The target is the archaeal CRISPR-associated endoribonuclease Cas2: MYVIIVYDVNVERVNQVKKFLRRYLTWIQNSVFEGELSEADLEEVKLGLSDIIDGSEDMVVIYRLPSNRSLKKDVLGIDKSCSSEII

The starting binder is a nanobody: QVQLVESGGGLVQAGGSLRLSCAASGRNFSILLAGWFRQAPGKERDIVAAILWDNGIAYYADSVKGRFTISRDNAKNTVYLQMNSLKPEDTAVYYCNAVVRDLDRGRLADSWGQGTQVTVSS

The predicted pose of the binder on its target:
């Protein structure tokens, strides 16, 4: 599957997140990584990010683009939806 | 607080075209990533296309490559989905999502639109 990862991480942790993500993905621009991952690698990425980030103040958004299956958006950390609008 | 409003859905015959728009509004924000998702009855919500706001790099689900084009207008804070060569299997509610930075707080947030129905008849 192809993933796009966007993150908002405190400056104290941002370099650790970047170093970790470079093991799996390609840096595109500030706060954005992308690349092809297996399901197993994506689970490793999620677990590793959860160990680094502070769930009370950091946020990671993952867009997943499967080749032939439904894709879901994943959010790690604070999910600060700006409105309570019905989807 | 960023609000997203989709428009441009409707009924169209197979082989036809539609253009969806998603306008973002709110105070003091910037968009980092926007995407179109769709949900057919009884199915999960699937990504269709995504765009990185600053550089305009676009990404597509394999089922829509070559038929759909995502684009954005920075001045209007609007993301578009041009849908060509529509098929009955494209029938779904289409949702806009945007990952934004709240410039007052310096933090990310994400928003969803309410959805717009697209129906493709054979």
């Amino acid at each position: 599957m192809y993933v796009i990862i966007v993150y908002d991480v405190n400056v104290e942790r941002v370099n650790q997140v970047k170093k970790f993500l470079r093991r799996y993905l390609t840096w595109i621009q500030n706060s954005v990584f992308e690349g092809e991952l297996s399901e197993a690698d994506l689970e490793e990425v999620k677990l590793g990010l959860s160990d680094i980030i502070d769930g009370s103040e950091d946020m990671v958004v993952i867009y997943r683009l499967p080749s032939n299956r439904s894709l879901k958006k994943d959010v790690l950390g604070i999910d600060k939806s700006c409105s309570s609008e019905i989807i | 607080q960023v609000q997203l409003v989709e428009s441009g859905g409707g009924l169209v015959q197979a082989g036809g075209s539609l253009r969806l728009s998603c306008a973002a509004s709110g105070r003091n924000f910037s968009i980092l990533l926007a995407g179109w998702f769709r949900q057919a009855p009884g199915k999960e919500r699937d990504i269709v296309a995504a765009i990185l706001w600053d550089n305009g790099i676009a990404y597509y689900a394999d089922s829509v490559k070559g038929r759909f084009t995502i684009s954005r207008d920075n001045a209007k804070n609007t993301v578009y989905l041009q849908m060509n060569s529509l098929k009955p299997e494209d029938t779904a509610v289409y949702y806009c999502n945007a990952v934004v930075r709240d410039l007052d707080r310096g933090r990310l947030a994400d928003s969803w639109g309410q959805g717009t129905q697209v129906t493709v008849s054979s």

Residues are numbered sequentially along each chain, without an antibody numbering scheme. The site lies mainly on target strands, with a hydrophobic patch of Ile4, Val6, Val61 and Tyr63 and the acidic residues Asp8 and Glu34. At the start, binder Leu33 rests on the patch, Tyr59 hydrogen-bonds to Glu34, and CDR3 reaches Asp8. All structures here are computed, and every change in binding is a model's assessment of the interface, not a measurement.

The first candidate, L108K, comes out ahead in the prediction. Binder Leu108 lies against target Tyr7 and Asp8, with a backbone hydrogen bond to Asp8. Lysine keeps that bond and adds a salt bridge to Asp8 and a hydrogen bond to Ser31 as the pose shifts. A positive charge plausibly suits this acidic, polar spot better than leucine. This design becomes the current lead.

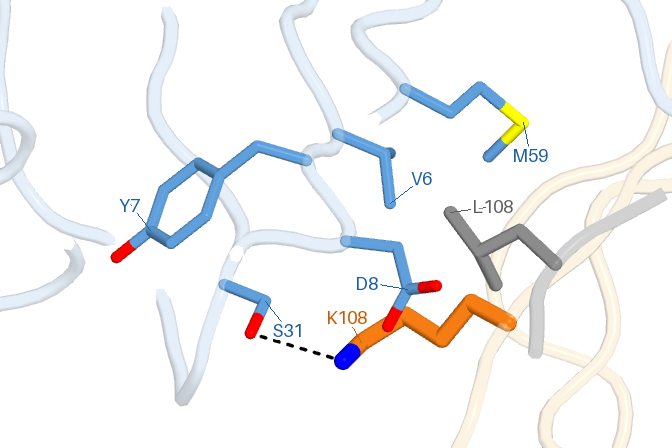
L108K near target Tyr7, Asp8 and Ser31, with the old side chain gray, the new one orange and target residues blue. Throughout, dashed lines are the polar contacts of just the one model drawn; a bond that most other predictions lack is treated as absent in the text.

With L33M+L52F, predicted affinity is lower. In the current lead, binder Leu33 sits on target Ile4, Val6 and Tyr63, while Leu52 only grazes Ile4, Val32 and Glu34. The candidate has no reliable modelled placement, so its contacts cannot tell us which substitution matters.

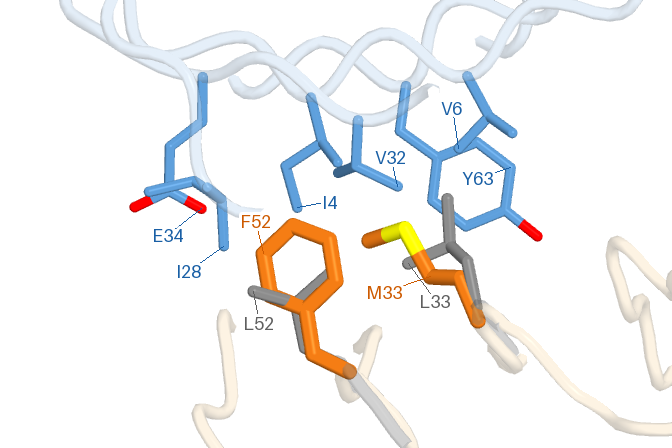
L33M+L52F laid onto the earlier pose, near target Ile4, Val6, Val32, Glu34 and Tyr63.

A34M comes out behind in the prediction. Alanine and methionine at this CDR1 position both just brush target Tyr63, so the extra bulk adds no direct packing. Small contact gains and losses elsewhere offer no clear explanation.

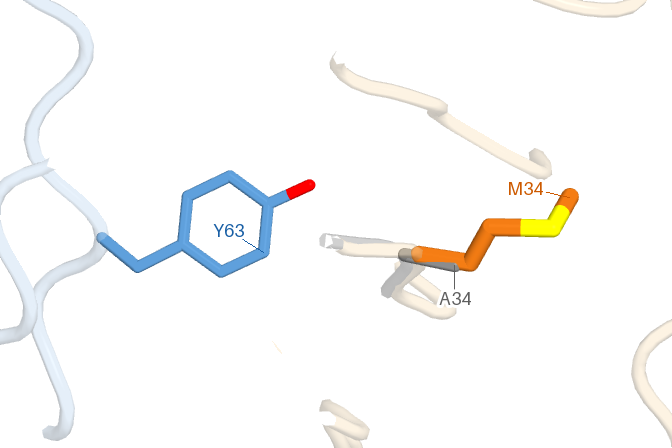
A34M near target Tyr63, with the old binder laid onto the new pose.

For L33F+A34I, predicted affinity is far lower, and the model finds no dependable binding arrangement. Both substitutions add bulk where CDR1 meets target Ile4, Val6 and Tyr63. Crowding is possible, though this pair cannot show which residue would cause it.

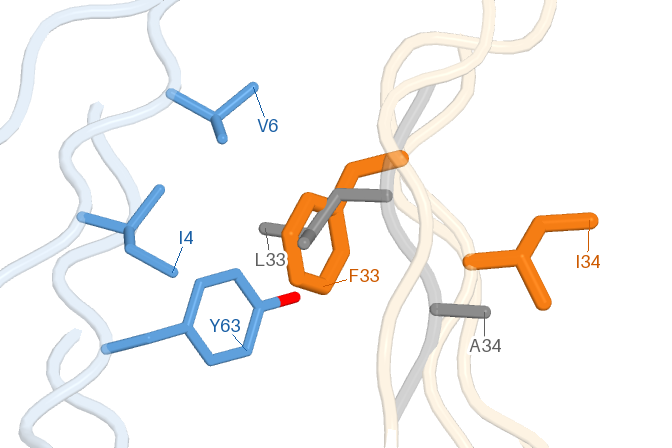
L33F+A34I near target Ile4, Val6 and Tyr63.

A34T+K108L+A109E falls behind in the prediction. Restoring leucine at binder position 108 gives up the salt bridge to target Asp8 and the hydrogen bond to Ser31. Glu109 loses alanine's contact with target Lys80, and Thr34 remains marginal. Undoing L108K probably contributes, but the other substitutions may too.

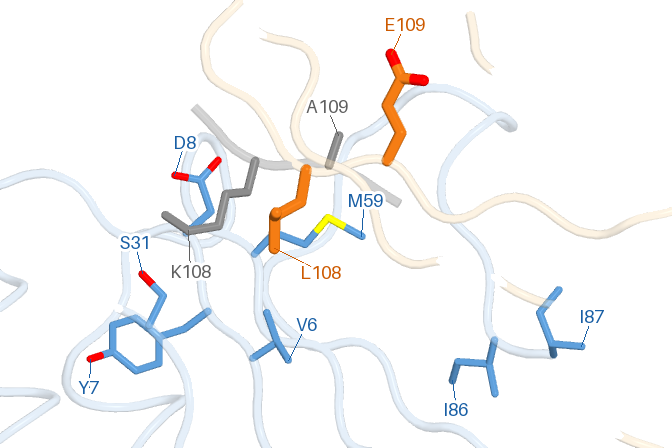
K108L+A109E near target Val6, Tyr7, Asp8 and Ser31.

R107A lowers predicted affinity. Binder Arg107 forms a salt bridge with target Asp8 and a hydrogen bond to the backbone of Glu57, while alanine makes no lasting contact. Arginine's reach and charge appear to outweigh its closeness to the similarly charged target Lys80.

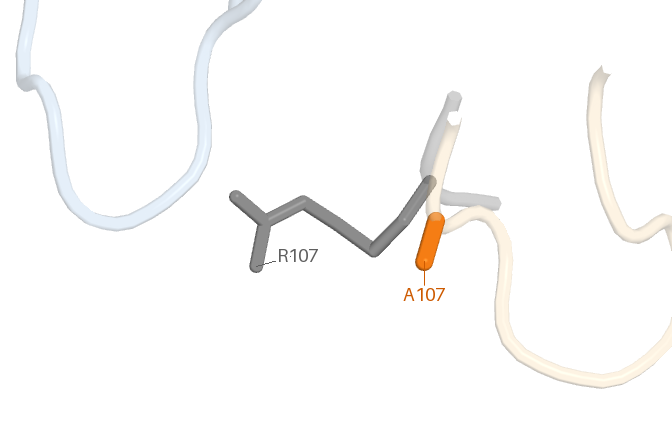
R107A with the old binder laid onto the new pose and no target residue close enough to draw.

L32V+I57R+A98N comes out ahead in the prediction. Binder Val32 settles against target Val6, which leucine only skims. Arg57 forms a salt bridge with target Glu34, where isoleucine has no steady partner, and Asn98 stays peripheral. The pose shifts, and the backbone of binder Gly35 hydrogen-bonds to target Tyr63. The new packing and charge pairing could each help, though neither is tested alone. All three substitutions pass into the current lead.

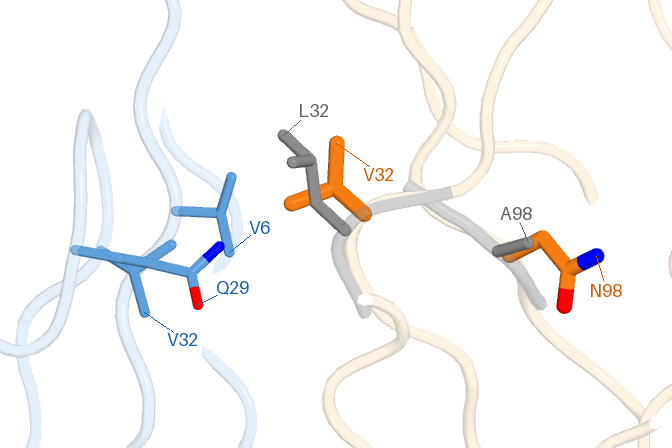
L32V+A98N near target Val6, Gln29 and Val32.

With L33F alone, predicted affinity is far lower. Phenylalanine touches the same target residues as leucine: Ile4, Val6 and Tyr63. However, the binder shifts, its Val32 leaves Val6, and its Gly35 and Ile47 lose contacts with Tyr63. The rigid ring seems too bulky to let its neighbours sit properly.

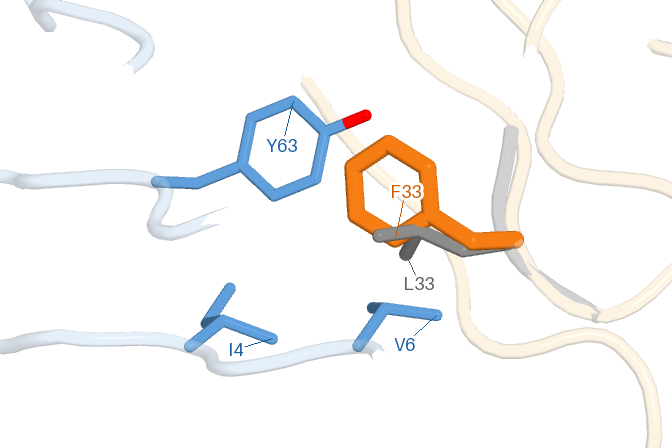
L33F near target Ile4, Val6 and Tyr63, with the old binder laid onto the new pose.

R57K+G106H+R107G comes out far behind in the prediction. Binder Lys57 preserves the salt bridge to target Glu34, and His106, like glycine before it, hardly reaches Asp8. Gly107 gives up arginine's bonds to target Asp8 and Glu57. Given R107A, that loss is a likely contributor, though it may not explain the whole drop.

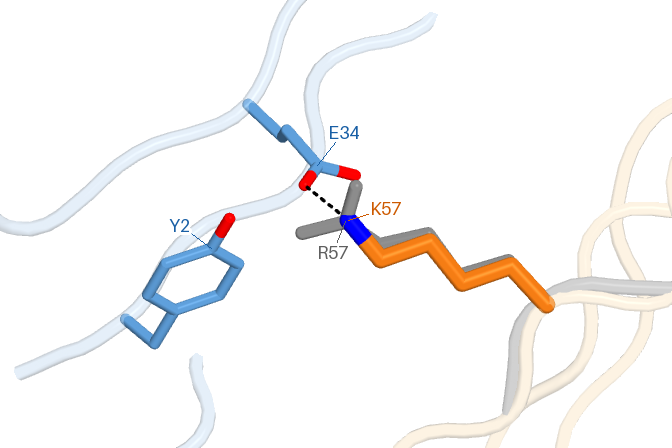
R57K near target Tyr2 and Glu34, with the old binder laid onto the new pose.

Predicted affinity is also far lower for A50Y+R57S+N97R, which has no trustworthy modelled pose. Binder Ala50 and Asn97 both lie against target Tyr63, with Asn97 also hydrogen-bonding to it, so larger residues may not fit. Serine at binder position 57 also removes the charge that pairs with target Glu34.

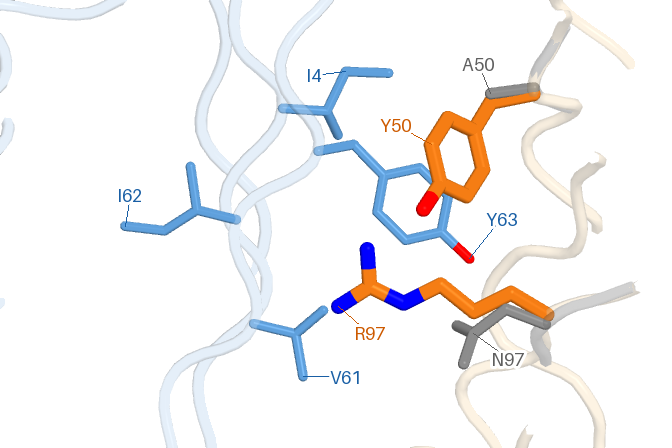
A50Y+N97R laid onto the earlier pose, near target Ile4, Val61, Ile62 and Tyr63.

G106S+D110K lands far behind in the prediction. Binder Asp110 rests on target Val61, whereas Lys110 touches Glu85 in a different pose, and Ser106 loses glycine's faint contact with Asp8. Either the charge reversal or the loss of glycine's flexibility could be redirecting CDR3.

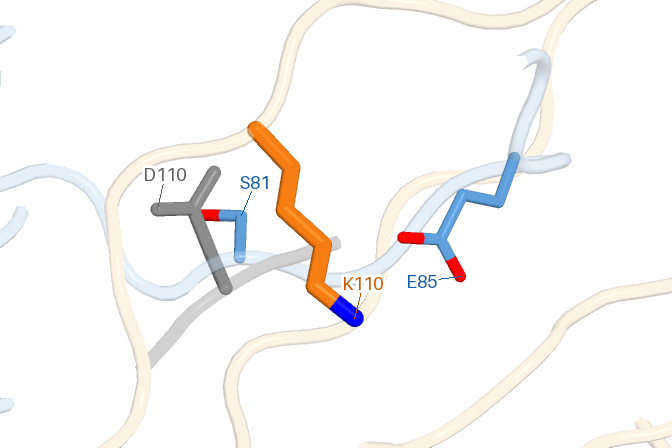
D110K near target Ser81 and Glu85, with the old binder laid onto the new pose.

For A34F, predicted affinity is lower. The ring scarcely meets target Tyr63, while binder Gly35 and Asn97 lose contacts with that residue and Val99 leaves target Val6. As with methionine, a larger side chain here may disturb the nanobody's own packing without adding useful interface.

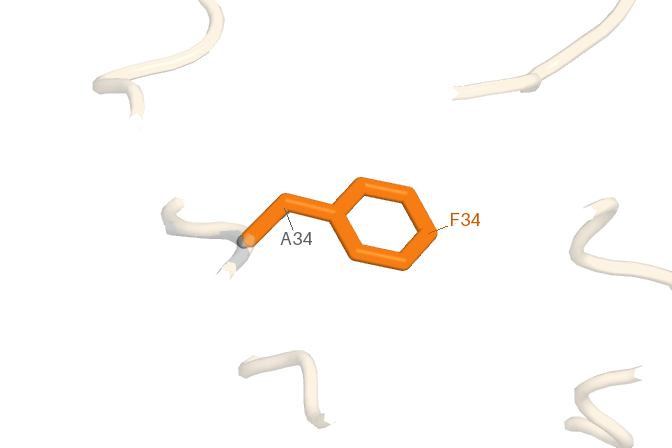
A34F with the old binder laid onto the new pose and no target residue close enough to draw.

D54Y+N97F comes out far behind in the prediction, and the model cannot place it reliably. Binder Asp54 is only at the fringe of target Gln29, but Asn97 packs against and hydrogen-bonds to Tyr63. Phenylalanine's side chain cannot form such a bond, which makes N97F the likelier cause, though it is not isolated.

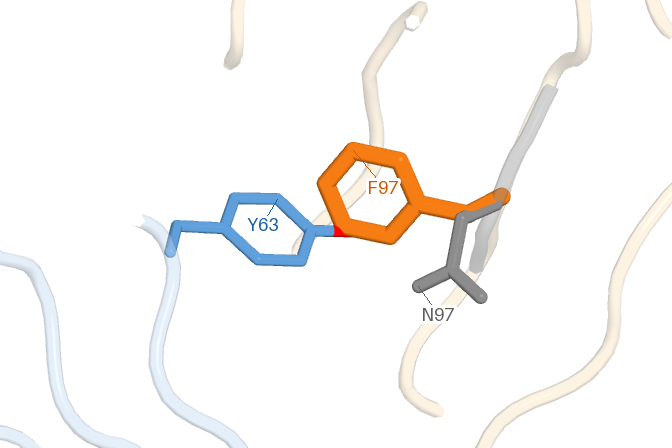
N97F laid onto the earlier pose, near target Tyr63.

L33M+A109I gives far lower predicted affinity. Binder Met33 keeps leucine's partners, target Ile4, Val6 and Tyr63. Ile109 meets target Lys80, where alanine lightly touches Met59, and the pose shifts. These contacts do not explain so large a drop.

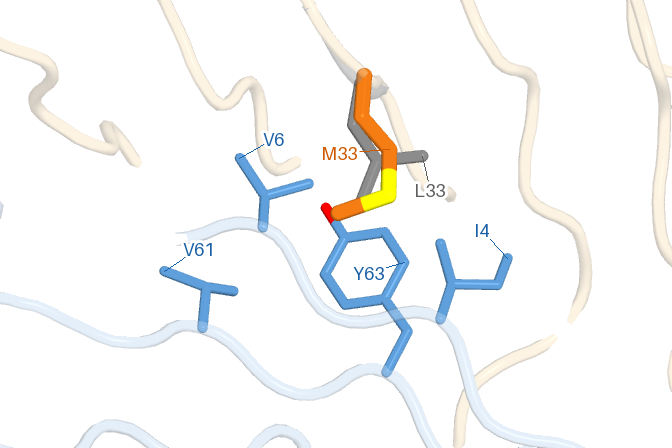
L33M near target Ile4, Val6, Val61 and Tyr63, with the old binder laid onto the new pose.

V32P+R57K falls far behind in the prediction, without a credible pose. Proline replaces the binder valine that rests on target Val6 and may distort the CDR1 backbone. Lysine can still pair with target Glu34, as seen earlier, but both R57K candidates fare poorly, so it cannot be assumed harmless.

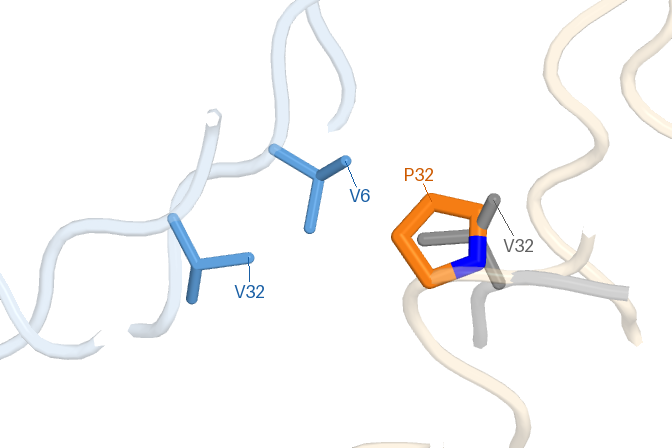
V32P near target Val6 and Val32.

N98A+D110N comes out ahead in the prediction and becomes the current lead. Binder position 98 returns to alanine, still barely reaching target Tyr63, and Asn110 lies on target Val61 just as aspartate does. The pose shifts, but the contacts do not explain the gain. A neutral amide may be easier to bury against valine than a charged carboxylate.

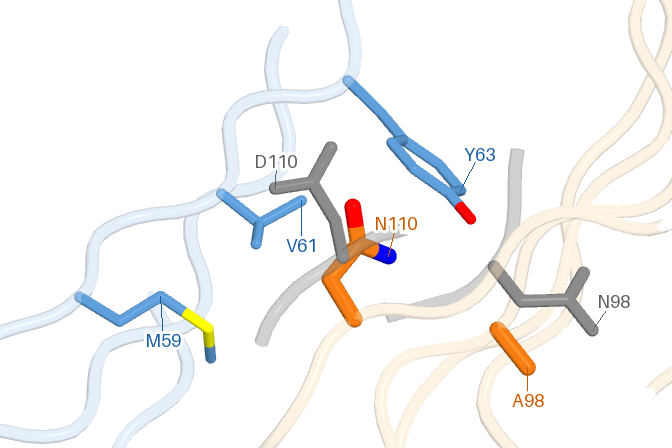
N98A+D110N near target Met59, Val61 and Tyr63.

With R101Y, predicted affinity is about the same, and the current lead stays. Binder Arg101 pairs with target Asp8 in the starting design, but by now neither arginine nor tyrosine has a stable partner here. Contacts lost elsewhere, including that of binder Val32 with target Val6, carry no evident cost.

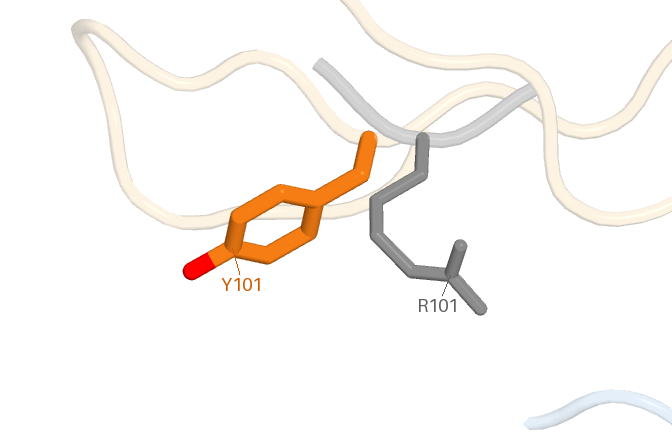
R101Y, with no target residue close enough to draw.

V100T+A109S comes out roughly level in the prediction and is not kept. Binder position 100 has no steady target contact with either residue, and position 109 only brushes target Met59. Small polar replacements seem tolerated at these edges, even with a shift in pose.

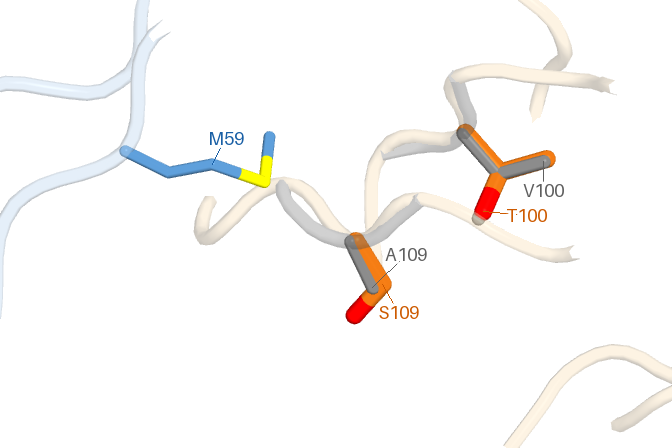
V100T+A109S near target Met59, with the old binder laid onto the new pose.

The best design carries L32V+I57R+L108K+D110N, with a confidently modelled interface and far higher predicted affinity than the start: QVQLVESGGGLVQAGGSLRLSCAASGRNFSIVLAGWFRQAPGKERDIVAAILWDNGRAYYADSVKGRFTISRDNAKNTVYLQMNSLKPEDTAVYYCNAVVRDLDRGRKANSWGQGTQVTVSS

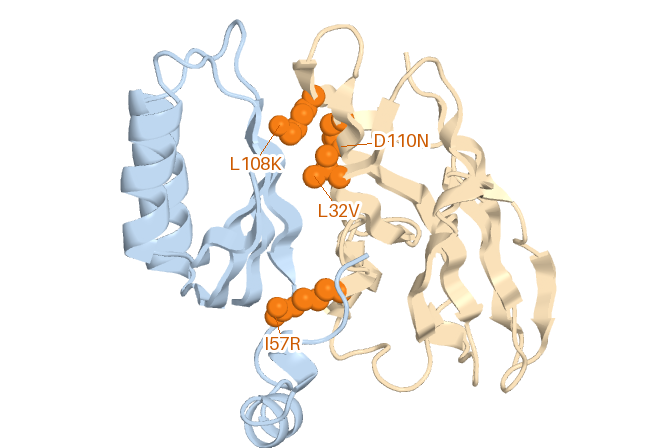
The whole final complex, with the target pale blue, the binder pale orange and side chains that differ from the start as orange spheres.

The predictions favor a binder that covers target Ile4, Val6, Val61 and Tyr63 with modest aliphatic side chains: Val32, Leu33, Ile47, Ala50 and Val99. Target Tyr63 is central, also meeting binder Phe37 and hydrogen-bonding to Asn97 and the backbone of Gly35. Binder Tyr59 covers target Tyr2, Ile4 and Leu65 and hydrogen-bonds to Glu34.

Around this core, the predictions favor long, positively charged side chains: binder Arg107 and Lys108 at target Asp8, and Arg57 at Glu34. Neutral Asn110 appears to suit target Val61, though the evidence for it and for Val32 and Arg57 comes only from combined substitutions.

The clearest things to avoid are an aromatic ring at binder position 33, added bulk at 34, and the loss of Arg107. Combined substitutions also caution against methionine at 33, proline at 32, large residues at 50 or 97, and lysine at 110.